The target is an ABM domain-containing protein from Comamonadaceae, and the binder is a nanobody. Residues are numbered sequentially along each chain.

Target sequence: MRAVMVRYRVKPEMAAENERLVRAVYAELQAVKPAGLSYQTHKLADGVSFVHVAMYGDGVLESPLPGLTAFKAFTADIKARCDELPVTQELQPIGFFSSLS

Starting nanobody sequence: QVQLQESGGGLVQAGGSLTLSCAVSGLDFDLYTFGWFRQAPGKEREFVAAINWSGSSTYYTDSVKGRFTISRDNAKNTVFLQMNSLKPEDTAVYYCAAGHPFQLPFKSSPRSYEYWGQGTQVTVSS

The predicted pose of the binder on its target:
């Protein structure tokens, strides 16, 4: 399995817009259901910092996220929305468990 | 318009060195992962090296490790490939490419890169 984490901070006046754009990504994911992707987005307690984590199964050859229409819309102006630009880190997965549903 | 333009290719003797440059315009340079690929006649493009958006992590295919160094200069919007101890099997067209940060786990796949240069020929004579 492979993984990546992204963390950034948006301008306070852009927090609602950033969240709207992210929710549109999740609406598209619910429709498309790309295989081999686990994806999470969290807003931190400060209301303006966001963390995204993507994990990919062993048979996945590329991330499906950049190809999504809503993901392109989310990323198009991300630099202009941020007080702290995205930091991207490749991760080594060491475990995954979920019983939420 | 996004443009990636390679330079610095040419003819060199085995054991020699070349530095390739990739000048990038039309994108937010500091938000991209960059890679170098090469293609010899009759072969598929193969991964050579990649560098993450911050420059803190570099990646190499085994056959070039210890001989090639990828770097980036965010102030000049330029990616570099320093090639030392060149061998005849390094002869190829070299391409630079820009990819989304979320494609970093798939950095060795050409499909992970959205933008490509036109390539620069490197020929290593024996």
């Amino acid at each position: 399995m492979r993984a990546v984490m992204v963390r950034y901070r948006v301008k306070p006046e852009m927090a609602a817009e950033n969240e709207r754009l992210v929710r549109a990504v999740y609406a598209e994911l619910q429709a498309v259901k790309p295989a081999g992707l686990s994806y999470q987005t969290h807003k931190l307690a400060d209301g303006v910092s966001f963390v995204h984590v993507a994990m990919y199964g062993d048979g996945v050859l590329e991330s499906p996220l950049p190809g999504l229409t809503a993901f392109k819309a989310f990323t198009a102006d991300i630099k202009a929305r941020c007080d702290e630009l995205p930091v991207t880190q490749e991760l080594q997965p060491i475990g995954f468990f979920s019983s939420l549903s | 318009q996004v443009q990636l333009q390679e330079s610095g290719g040419g003819l060199v003797q085995a054991g020699g060195s070349l530095t390739l440059s990739c000048a990038v315009s039309g994108l937010d340079f500091d938000l991209y992962t960059f890679g170098w690929f090469r293609q010899a006649p009759g072969k598929e493009r193969e991964f050579v090296a990649a560098i993450n958006w911050s420059g803190s992590s570099t990646y190499y295919t085994d056959s070039v490790k210890g001989r090639f160094t990828i770097s980036r200069d965010n102030a000049k919007n330029t990616v570099f490939l320093q090639m030392n101890s060149l061998k005849p099997e390094d002869t190829a067209v070299y391409y630079c490419a820009a990819g989304h940060p979320f494609q970093l786990p798939f950095k060795s796949s050409p499909r992970s890169y959205e933008y490509w240069g036109q390539g620069t020929q490197v020929t290593v004579s024996s």

No measured affinity supports anything said here about binding: the structures and the outcomes alike are computed.

The first mutation was Ser112His, near the end of the third complementarity-determining loop (CDR3). The Ser112His variant bound the target about equally well, probably, so the template stayed as it was. The model could not place either nanobody on the target with any confidence, before or after the change. What the small hydroxyl of Ser112 did at the interface, and what the larger imidazole of histidine did in its place, therefore cannot be read from contacts. All that can be said is that the prediction was indifferent to the exchange.

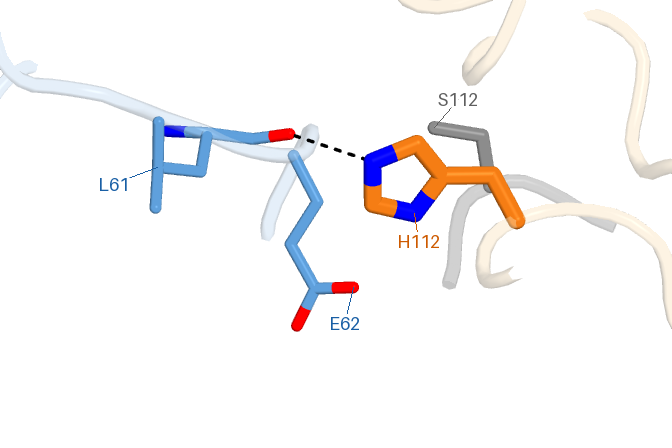
Close-up of Ser112His, with the old side chain in gray, the new one in orange and target residues Leu61 and Glu62 in blue. Here and below, any dashes link polar atoms that lie close in one sampled model; the text goes by what most predictions agree on, which may be fewer bonds.

The next variant carried Phe106Ser, in the middle of CDR3. As a result of Phe106Ser, predicted affinity decreased, and the template was kept. The mutation exchanged a large aromatic side chain for a small polar one. Without a dependable placement for either version, the lost partners of the ring cannot be named, but the loss of nonpolar surface may have been the cost.

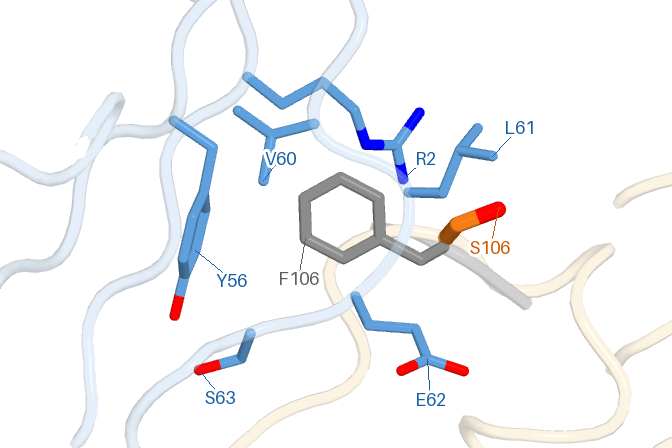
Close-up of Phe106Ser, with target residues Arg2, Tyr56, Val60, Leu61, Glu62 and Ser63.

His100Leu lay near the start of CDR3. The predicted affinity conferred by His100Leu trailed that of the template, which was again retained. Leucine is nonpolar and lacks both the ring and the hydrogen-bonding capacity of histidine. Whether either property mattered is open, since the modelled complexes were too uncertain to show what residue 100 touched.

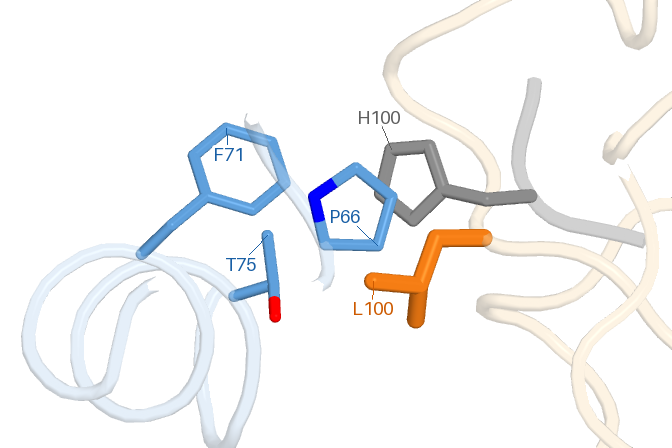
Close-up of His100Leu, with target residues Pro66, Phe71 and Thr75.

Pro105Gln returned to the middle of CDR3, replacing a compact, rigid residue with a longer, polar and uncharged one. The predicted effect of Pro105Gln on binding was neutral, and the template did not change. No trustworthy contacts were available on either side of the comparison, so the result shows only that glutamine was tolerated here in the prediction.

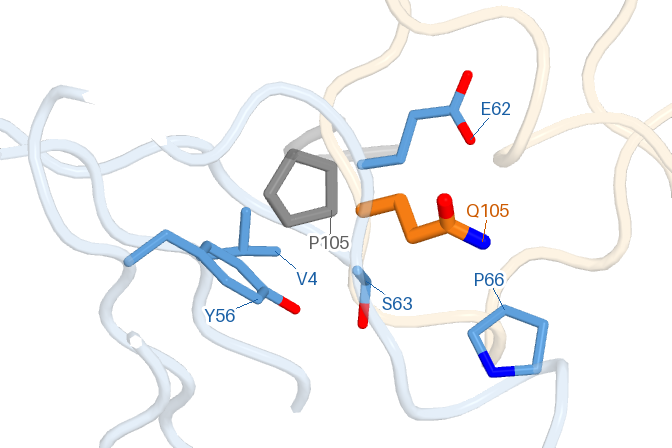
Close-up of Pro105Gln, with the old binder laid onto the new pose and target residues Val4, Tyr56, Glu62, Ser63 and Pro66.

It was next the Phe102Arg variant, also altered in CDR3, whose binding to the target was assessed, and that binding was predicted to be weaker than that of the template. The mutation was not carried forward. It put a positive charge where there had been an aromatic ring. The placement was still unreliable, but the result would be consistent with a nonpolar environment around residue 102, where a charge would be poorly accommodated.

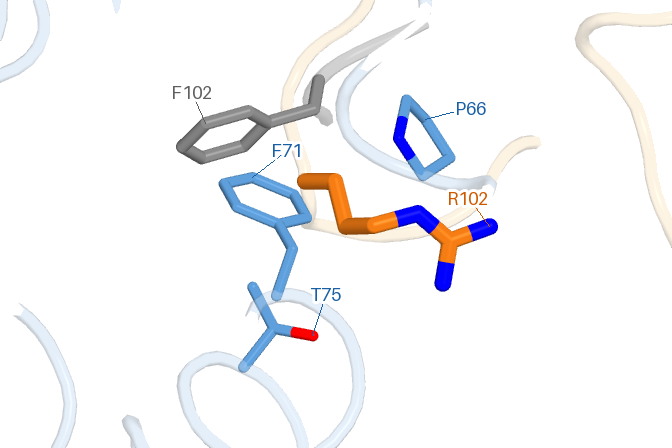
Close-up of Phe102Arg, with the old binder laid onto the new pose and target residues Pro66, Phe71 and Thr75.

Two neighboring CDR3 residues were then changed together, Gln103Arg and Leu104Phe. Predicted binding affinity following the pair turned out higher, and the double mutant became the new template. The model could also now place the nanobody on the target. Arg103 lay against the target's Pro66, at a helix, while its backbone formed a hydrogen bond with Ser63 in the preceding loop. Phe104 rested against Tyr56, on a strand, and Ser63. The larger side chains at both positions may have offered more surface to this part of the target, but because the mutations arrived together, the gain cannot be assigned to either one.

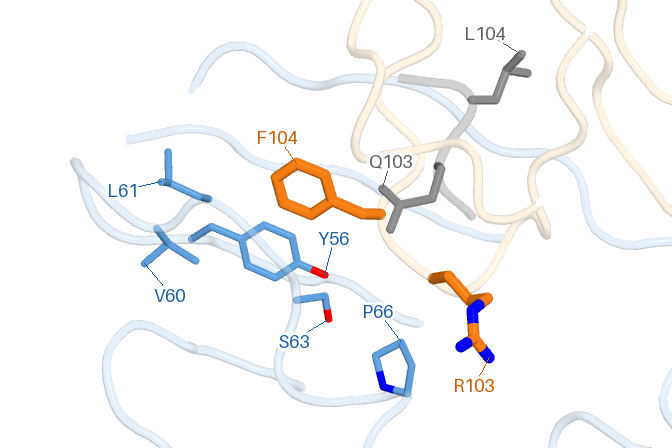
Close-up of Gln103Arg and Leu104Phe, with the old binder laid onto the new pose and target residues Tyr56, Val60, Leu61, Ser63 and Pro66.

With the template's contacts now visible, the next variant combined Pro101Arg and Pro105Glu, both in CDR3. The variant bound the target far worse, probably, and was set aside. In the template, Pro101 sat against the target's Pro86, and Pro105 against Val4 and Thr88. Once both prolines were gone, the model no longer gave a dependable placement, and neither new residue had a contact that could be trusted. Charged side chains probably suited these largely nonpolar surroundings poorly, although the pair does not reveal which substitution did more harm.

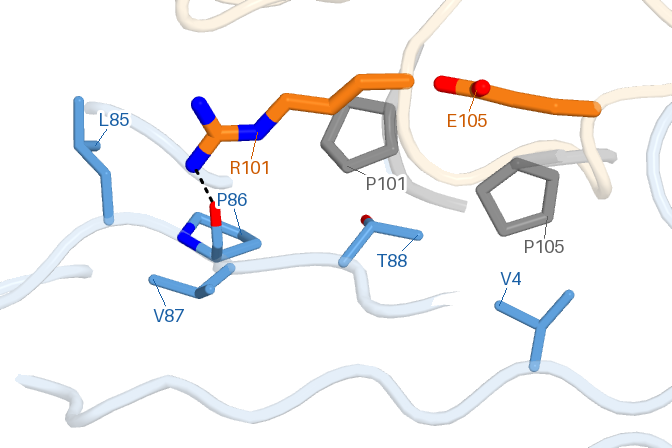
Close-up of Pro101Arg and Pro105Glu, with target residues Val4, Leu85, Pro86, Val87 and Thr88.

Arg103Gly and Pro105Gly came next, again as a pair in CDR3. As a result of the two mutations, predicted affinity decreased, and the template was unchanged. Arg103 had been packed against Pro66 and had bonded to Ser63 through its backbone; Pro105 had touched Val4 and Thr88. Neither glycine had a reliably modelled contact. Glycine has no side chain with which to replace the lost surface, which is a likely reason for the decline, but the two positions were not separated.

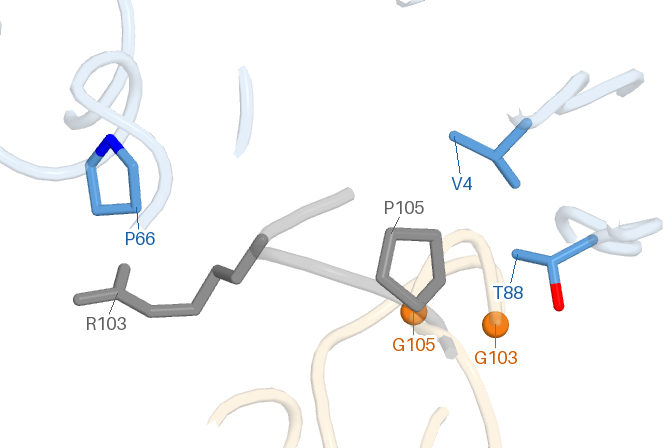
Close-up of Arg103Gly and Pro105Gly, with the variant laid onto the earlier design's pose and target residues Val4, Pro66 and Thr88.

The following variant joined Trp53Met, in the second complementarity-determining loop (CDR2), to Pro105Ser in CDR3. The predicted affinity conferred by the pair trailed far behind that of the template, which was retained. Trp53 had lain against Leu85 and Val87 of the target, and its side chain had formed a hydrogen bond with the backbone of Pro86. Pro105 had again been in contact with Val4 and Thr88. The variant had no dependable placement. Methionine is a poor hydrogen-bonding partner, so the loss of the bond to Pro86 may have contributed, but the share of the damage due to Pro105Ser is unknown.

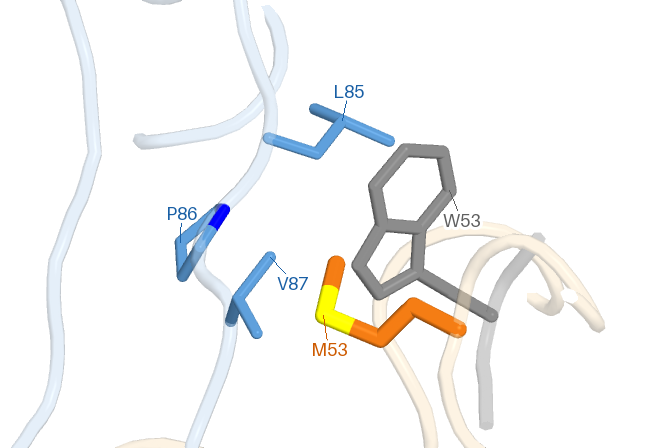
Close-up of Trp53Met, from the variant that also carried Pro105Ser, with target residues Leu85, Pro86 and Val87.

Trp53Asn changed the same CDR2 position alone. The predicted effect of Trp53Asn on binding was favorable, and asparagine was carried forward. The packing of the tryptophan on Leu85 and Val87 was lost, but the asparagine side chain kept the hydrogen bond to the backbone of Pro86 and added one to the backbone of Thr88. Elsewhere, Lys107 came to rest on Glu90, while Phe104 lost its packing on Ser63 and Pro105 its packing on Val4. A small polar side chain that can bond to exposed target backbone probably served this site better than a bulky ring.

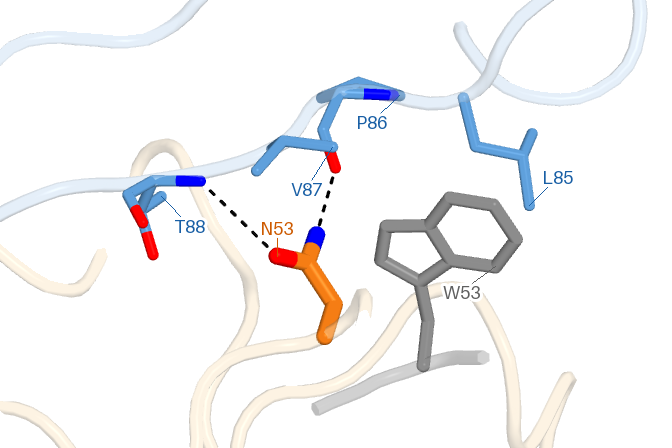
Close-up of Trp53Asn, with target residues Leu85, Pro86, Val87 and Thr88.

Ser54His, beside the new asparagine in CDR2, was paired with Ser109Phe in CDR3. It was this double variant whose binding was assessed next, and that binding was predicted to be on par with that of the template, which remained in place. Residue 54 packed on the target's Val87 both as serine and as histidine. At residue 109, serine had made only marginal contact with Leu61, whereas phenylalanine packed on both Arg2 and Leu61. The added aromatic contact brought no predicted gain for the pair, and the contacts do not say why.

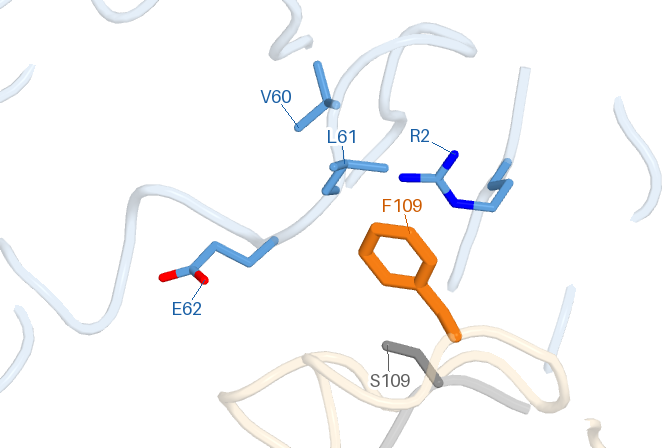
Close-up of Ser109Phe, from the variant that also carried Ser54His, with target residues Arg2, Val60, Leu61 and Glu62.

Phe102Tyr revisited a CDR3 position, this time with a conservative change that adds a single hydroxyl to the ring. Predicted binding affinity following Phe102Tyr turned out lower, and phenylalanine was kept. In the template, Phe102 was buried among Val6, Tyr8, His52, Phe71, Phe74, Thr75, Ile78 and Pro86 of the target. Tyrosine kept its packing on Val6, Phe71, Phe74, Thr75 and Ile78 but lost Tyr8, His52 and Pro86. Pro101 also lost its packing on Pro86, and Lys107 its backbone hydrogen bond to Glu90, while Ser57 gained a hydrogen bond to Gln89 and Pro105 packed on Val4. A polar hydroxyl probably fitted poorly in this mostly nonpolar pocket, an explanation that also suits the earlier result with arginine.

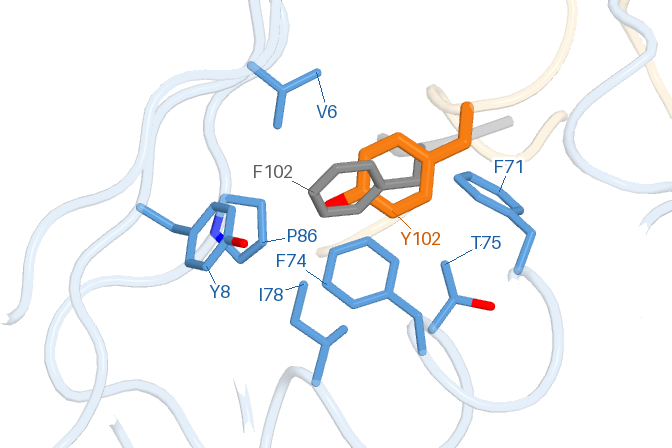
Close-up of Phe102Tyr, with target residues Val6, Tyr8, Phe71, Phe74, Thr75, Ile78 and Pro86.

Glu114Asp shortened an acidic side chain at the far end of CDR3 without altering its charge. The Glu114Asp variant bound the target about equally well, probably, and the template was not replaced. Neither glutamate nor aspartate had a lasting contact with the target, so a neutral result is what the model of the complex would lead one to expect.

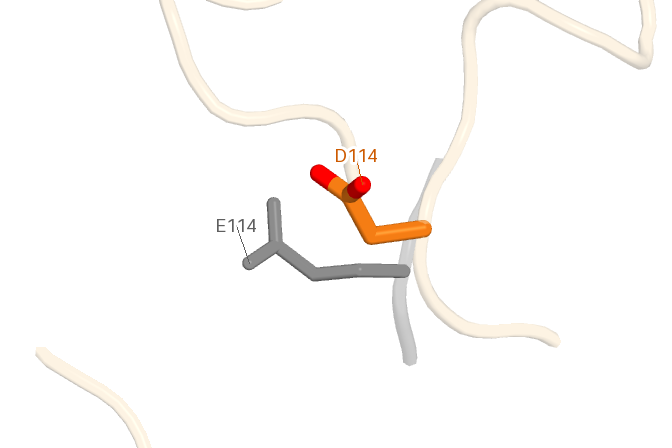
Close-up of Glu114Asp, where no target residue is close enough to be drawn.

Lys107Phe, in CDR3, exchanged a long, positively charged side chain for an aromatic one. As a result of Lys107Phe, predicted affinity increased, and phenylalanine entered the template. Lys107 had formed a salt bridge with the target's Glu90, packed on it, and bonded to it through its backbone. Phe107 gave up the salt bridge but kept the packing and the backbone hydrogen bond, and it added packing on Thr88. Pro101 also gained a backbone hydrogen bond to Thr88. The broader nonpolar contact may have been worth more than the charge pairing it replaced.

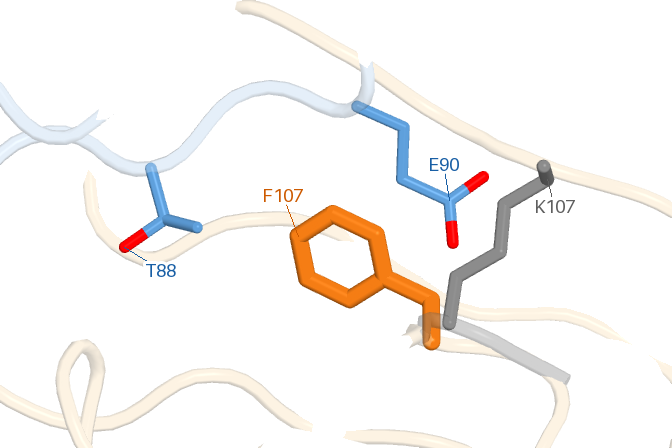
Close-up of Lys107Phe, with target residues Thr88 and Glu90.

Ser108Arg placed a positive charge directly beside the new phenylalanine. The predicted affinity conferred by Ser108Arg trailed that of the template, and serine was retained. Ser108 had only grazed Arg2 and Glu90 of the target. Arg108 formed a salt bridge with Glu90, and Pro105 gained packing on Val4. By contacts alone this looks like an improvement, so they do not explain the decline; the closeness of the target's own positively charged Arg2 is one possible factor.

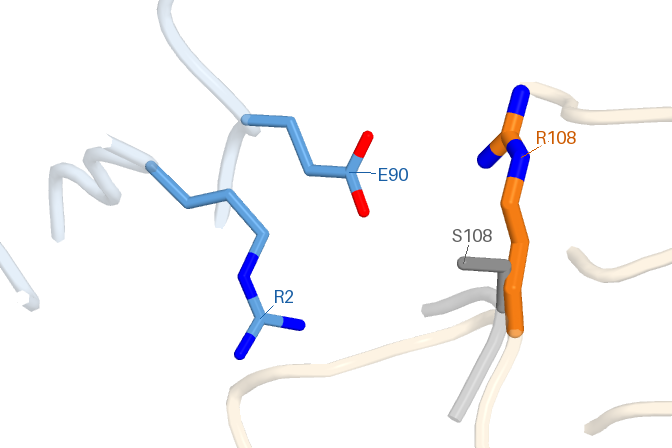
Close-up of Ser108Arg, with target residues Arg2 and Glu90.

Thr33Val was a change in the first complementarity-determining loop (CDR1), replacing a hydroxyl with a methyl group in a side chain of similar size. The predicted effect of Thr33Val on binding was favorable, and valine was carried forward. Neither residue had a lasting contact with the target, so any benefit was presumably indirect. In CDR3, Phe106 gained packing on Leu61, and the side chain of Ser109 a hydrogen bond to the backbone of Leu61, while Arg111 lost its salt bridge with Glu62. How residue 33 might have brought about these shifts is not evident from the contacts.

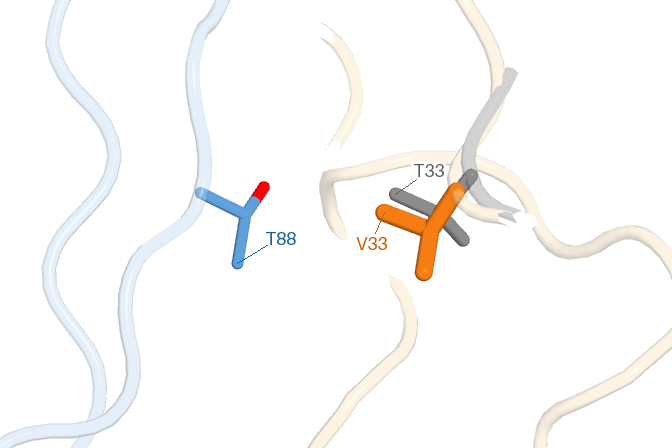
Close-up of Thr33Val, with target residue Thr88.

Pro105Asn tested a small polar side chain at a CDR3 position already seen in several forms. It was the Pro105Asn variant whose binding was assessed here, and that binding was predicted to be on par with that of the template, which kept its proline. In this template, Pro105 packed on Tyr56 and Glu62 of the target. Asparagine preserved that packing, and its side chain added hydrogen bonds to the backbone of Val60 and Leu61, but Phe106 lost its packing on Leu61. The gain and the loss may roughly have offset each other.

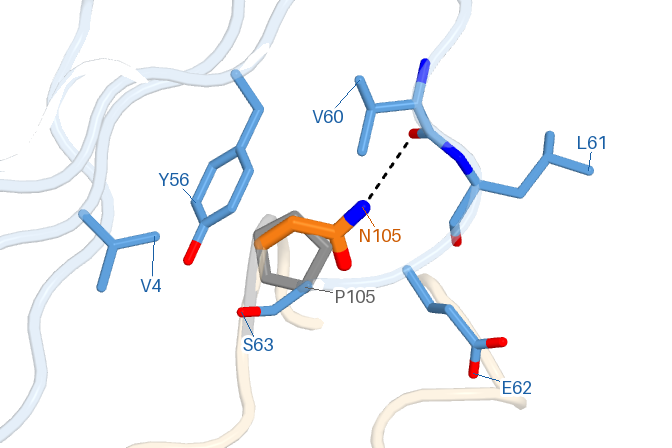
Close-up of Pro105Asn, with target residues Val4, Tyr56, Val60, Leu61, Glu62 and Ser63.

Pro105Gly removed the side chain at the same position, this time as a single mutation. Predicted binding affinity following Pro105Gly turned out lower, and proline stayed. The packing on Tyr56 and Glu62 disappeared, leaving glycine with only a slight contact with Val4. Phe106 lost its packing on Leu61, and Ser109 its hydrogen bond to the Leu61 backbone, although the backbone of Phe104 gained a hydrogen bond to Tyr56. Asparagine had also cost the Phe106 packing without a predicted penalty, so the loss of the side chain at residue 105 itself is the more likely problem.

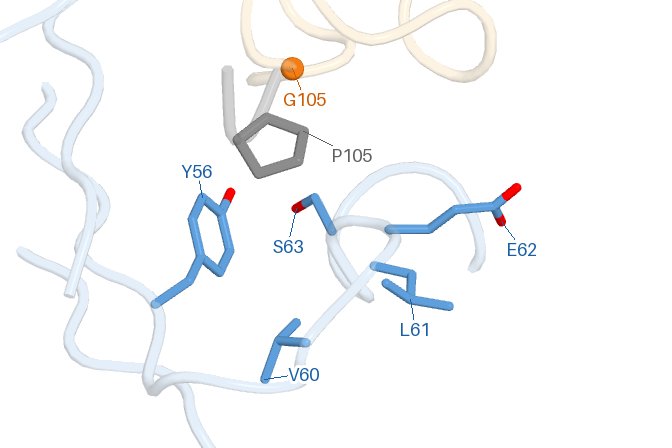
Close-up of Pro105Gly, with target residues Tyr56, Val60, Leu61, Glu62 and Ser63.

The best design overall was therefore the Thr33Val variant, which combined that mutation with Trp53Asn, Gln103Arg, Leu104Phe and Lys107Phe. It was predicted to bind far better than the starting nanobody, and its modelled placement on the target was confident.

Final nanobody sequence: QVQLQESGGGLVQAGGSLTLSCAVSGLDFDLYVFGWFRQAPGKEREFVAAINNSGSSTYYTDSVKGRFTISRDNAKNTVFLQMNSLKPEDTAVYYCAAGHPFRFPFFSSPRSYEYWGQGTQVTVSS

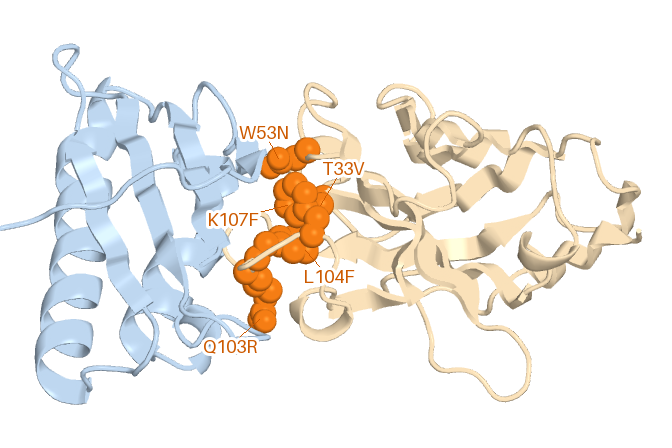
The whole final complex, with the target in pale blue, the binder in pale orange and the side chains that differ from the start shown as orange spheres.

Taken together, the predictions favor a binder that fills the target's nonpolar pocket with an aromatic residue and surrounds it with compact, well-matched contacts. Phe102 carries the center, enclosed by Val6, Tyr8, His52, Phe71, Phe74, Thr75, Ile78 and Pro86. It should remain phenylalanine, since both a charge and an added hydroxyl were predicted to weaken binding. Beside it, residue 107 favors an aromatic side chain over lysine, resting on Thr88 and Glu90. Phe106, which packs on Arg2 and Leu61 in the final model, is also worth keeping, as serine was predicted to be worse there.

Along the target's Pro86 and Thr88, residue 53 favors asparagine, whose side chain bonds to the backbone of both. Residue 105 needs a side chain, but not one particular kind: proline, glutamine and asparagine were predicted to be about equal, whereas glycine was worse. Arginine at 103 and phenylalanine at 104 are favored as a pair only. In the final model Arg103 packs on Pro66, while Phe104 shows no clear contact, so their separate worth is unknown. Valine at 33 is favored for reasons the contacts leave unclear, and histidine at 100 was preferred to leucine.

Some contacts were never tested by mutation. Asp28 and Asp30 form salt bridges with the target's Lys79, and Asn52 and Tyr59 bond to the backbone of Thr88 and Glu90, respectively. They look worth preserving, but that rests on the model alone.

What the predictions advise against is polarity or charge in the Phe102 pocket, glycine at 105, and adding a charge simply because an opposite one is near: Arg108 gained a salt bridge with Glu90 and was still predicted to bind less well. Replacing Pro101 and Pro105 together with charged residues was predicted to be especially costly, though the blame cannot be divided. Residues 112 and 114 tolerated the changes tried and offer little obvious leverage.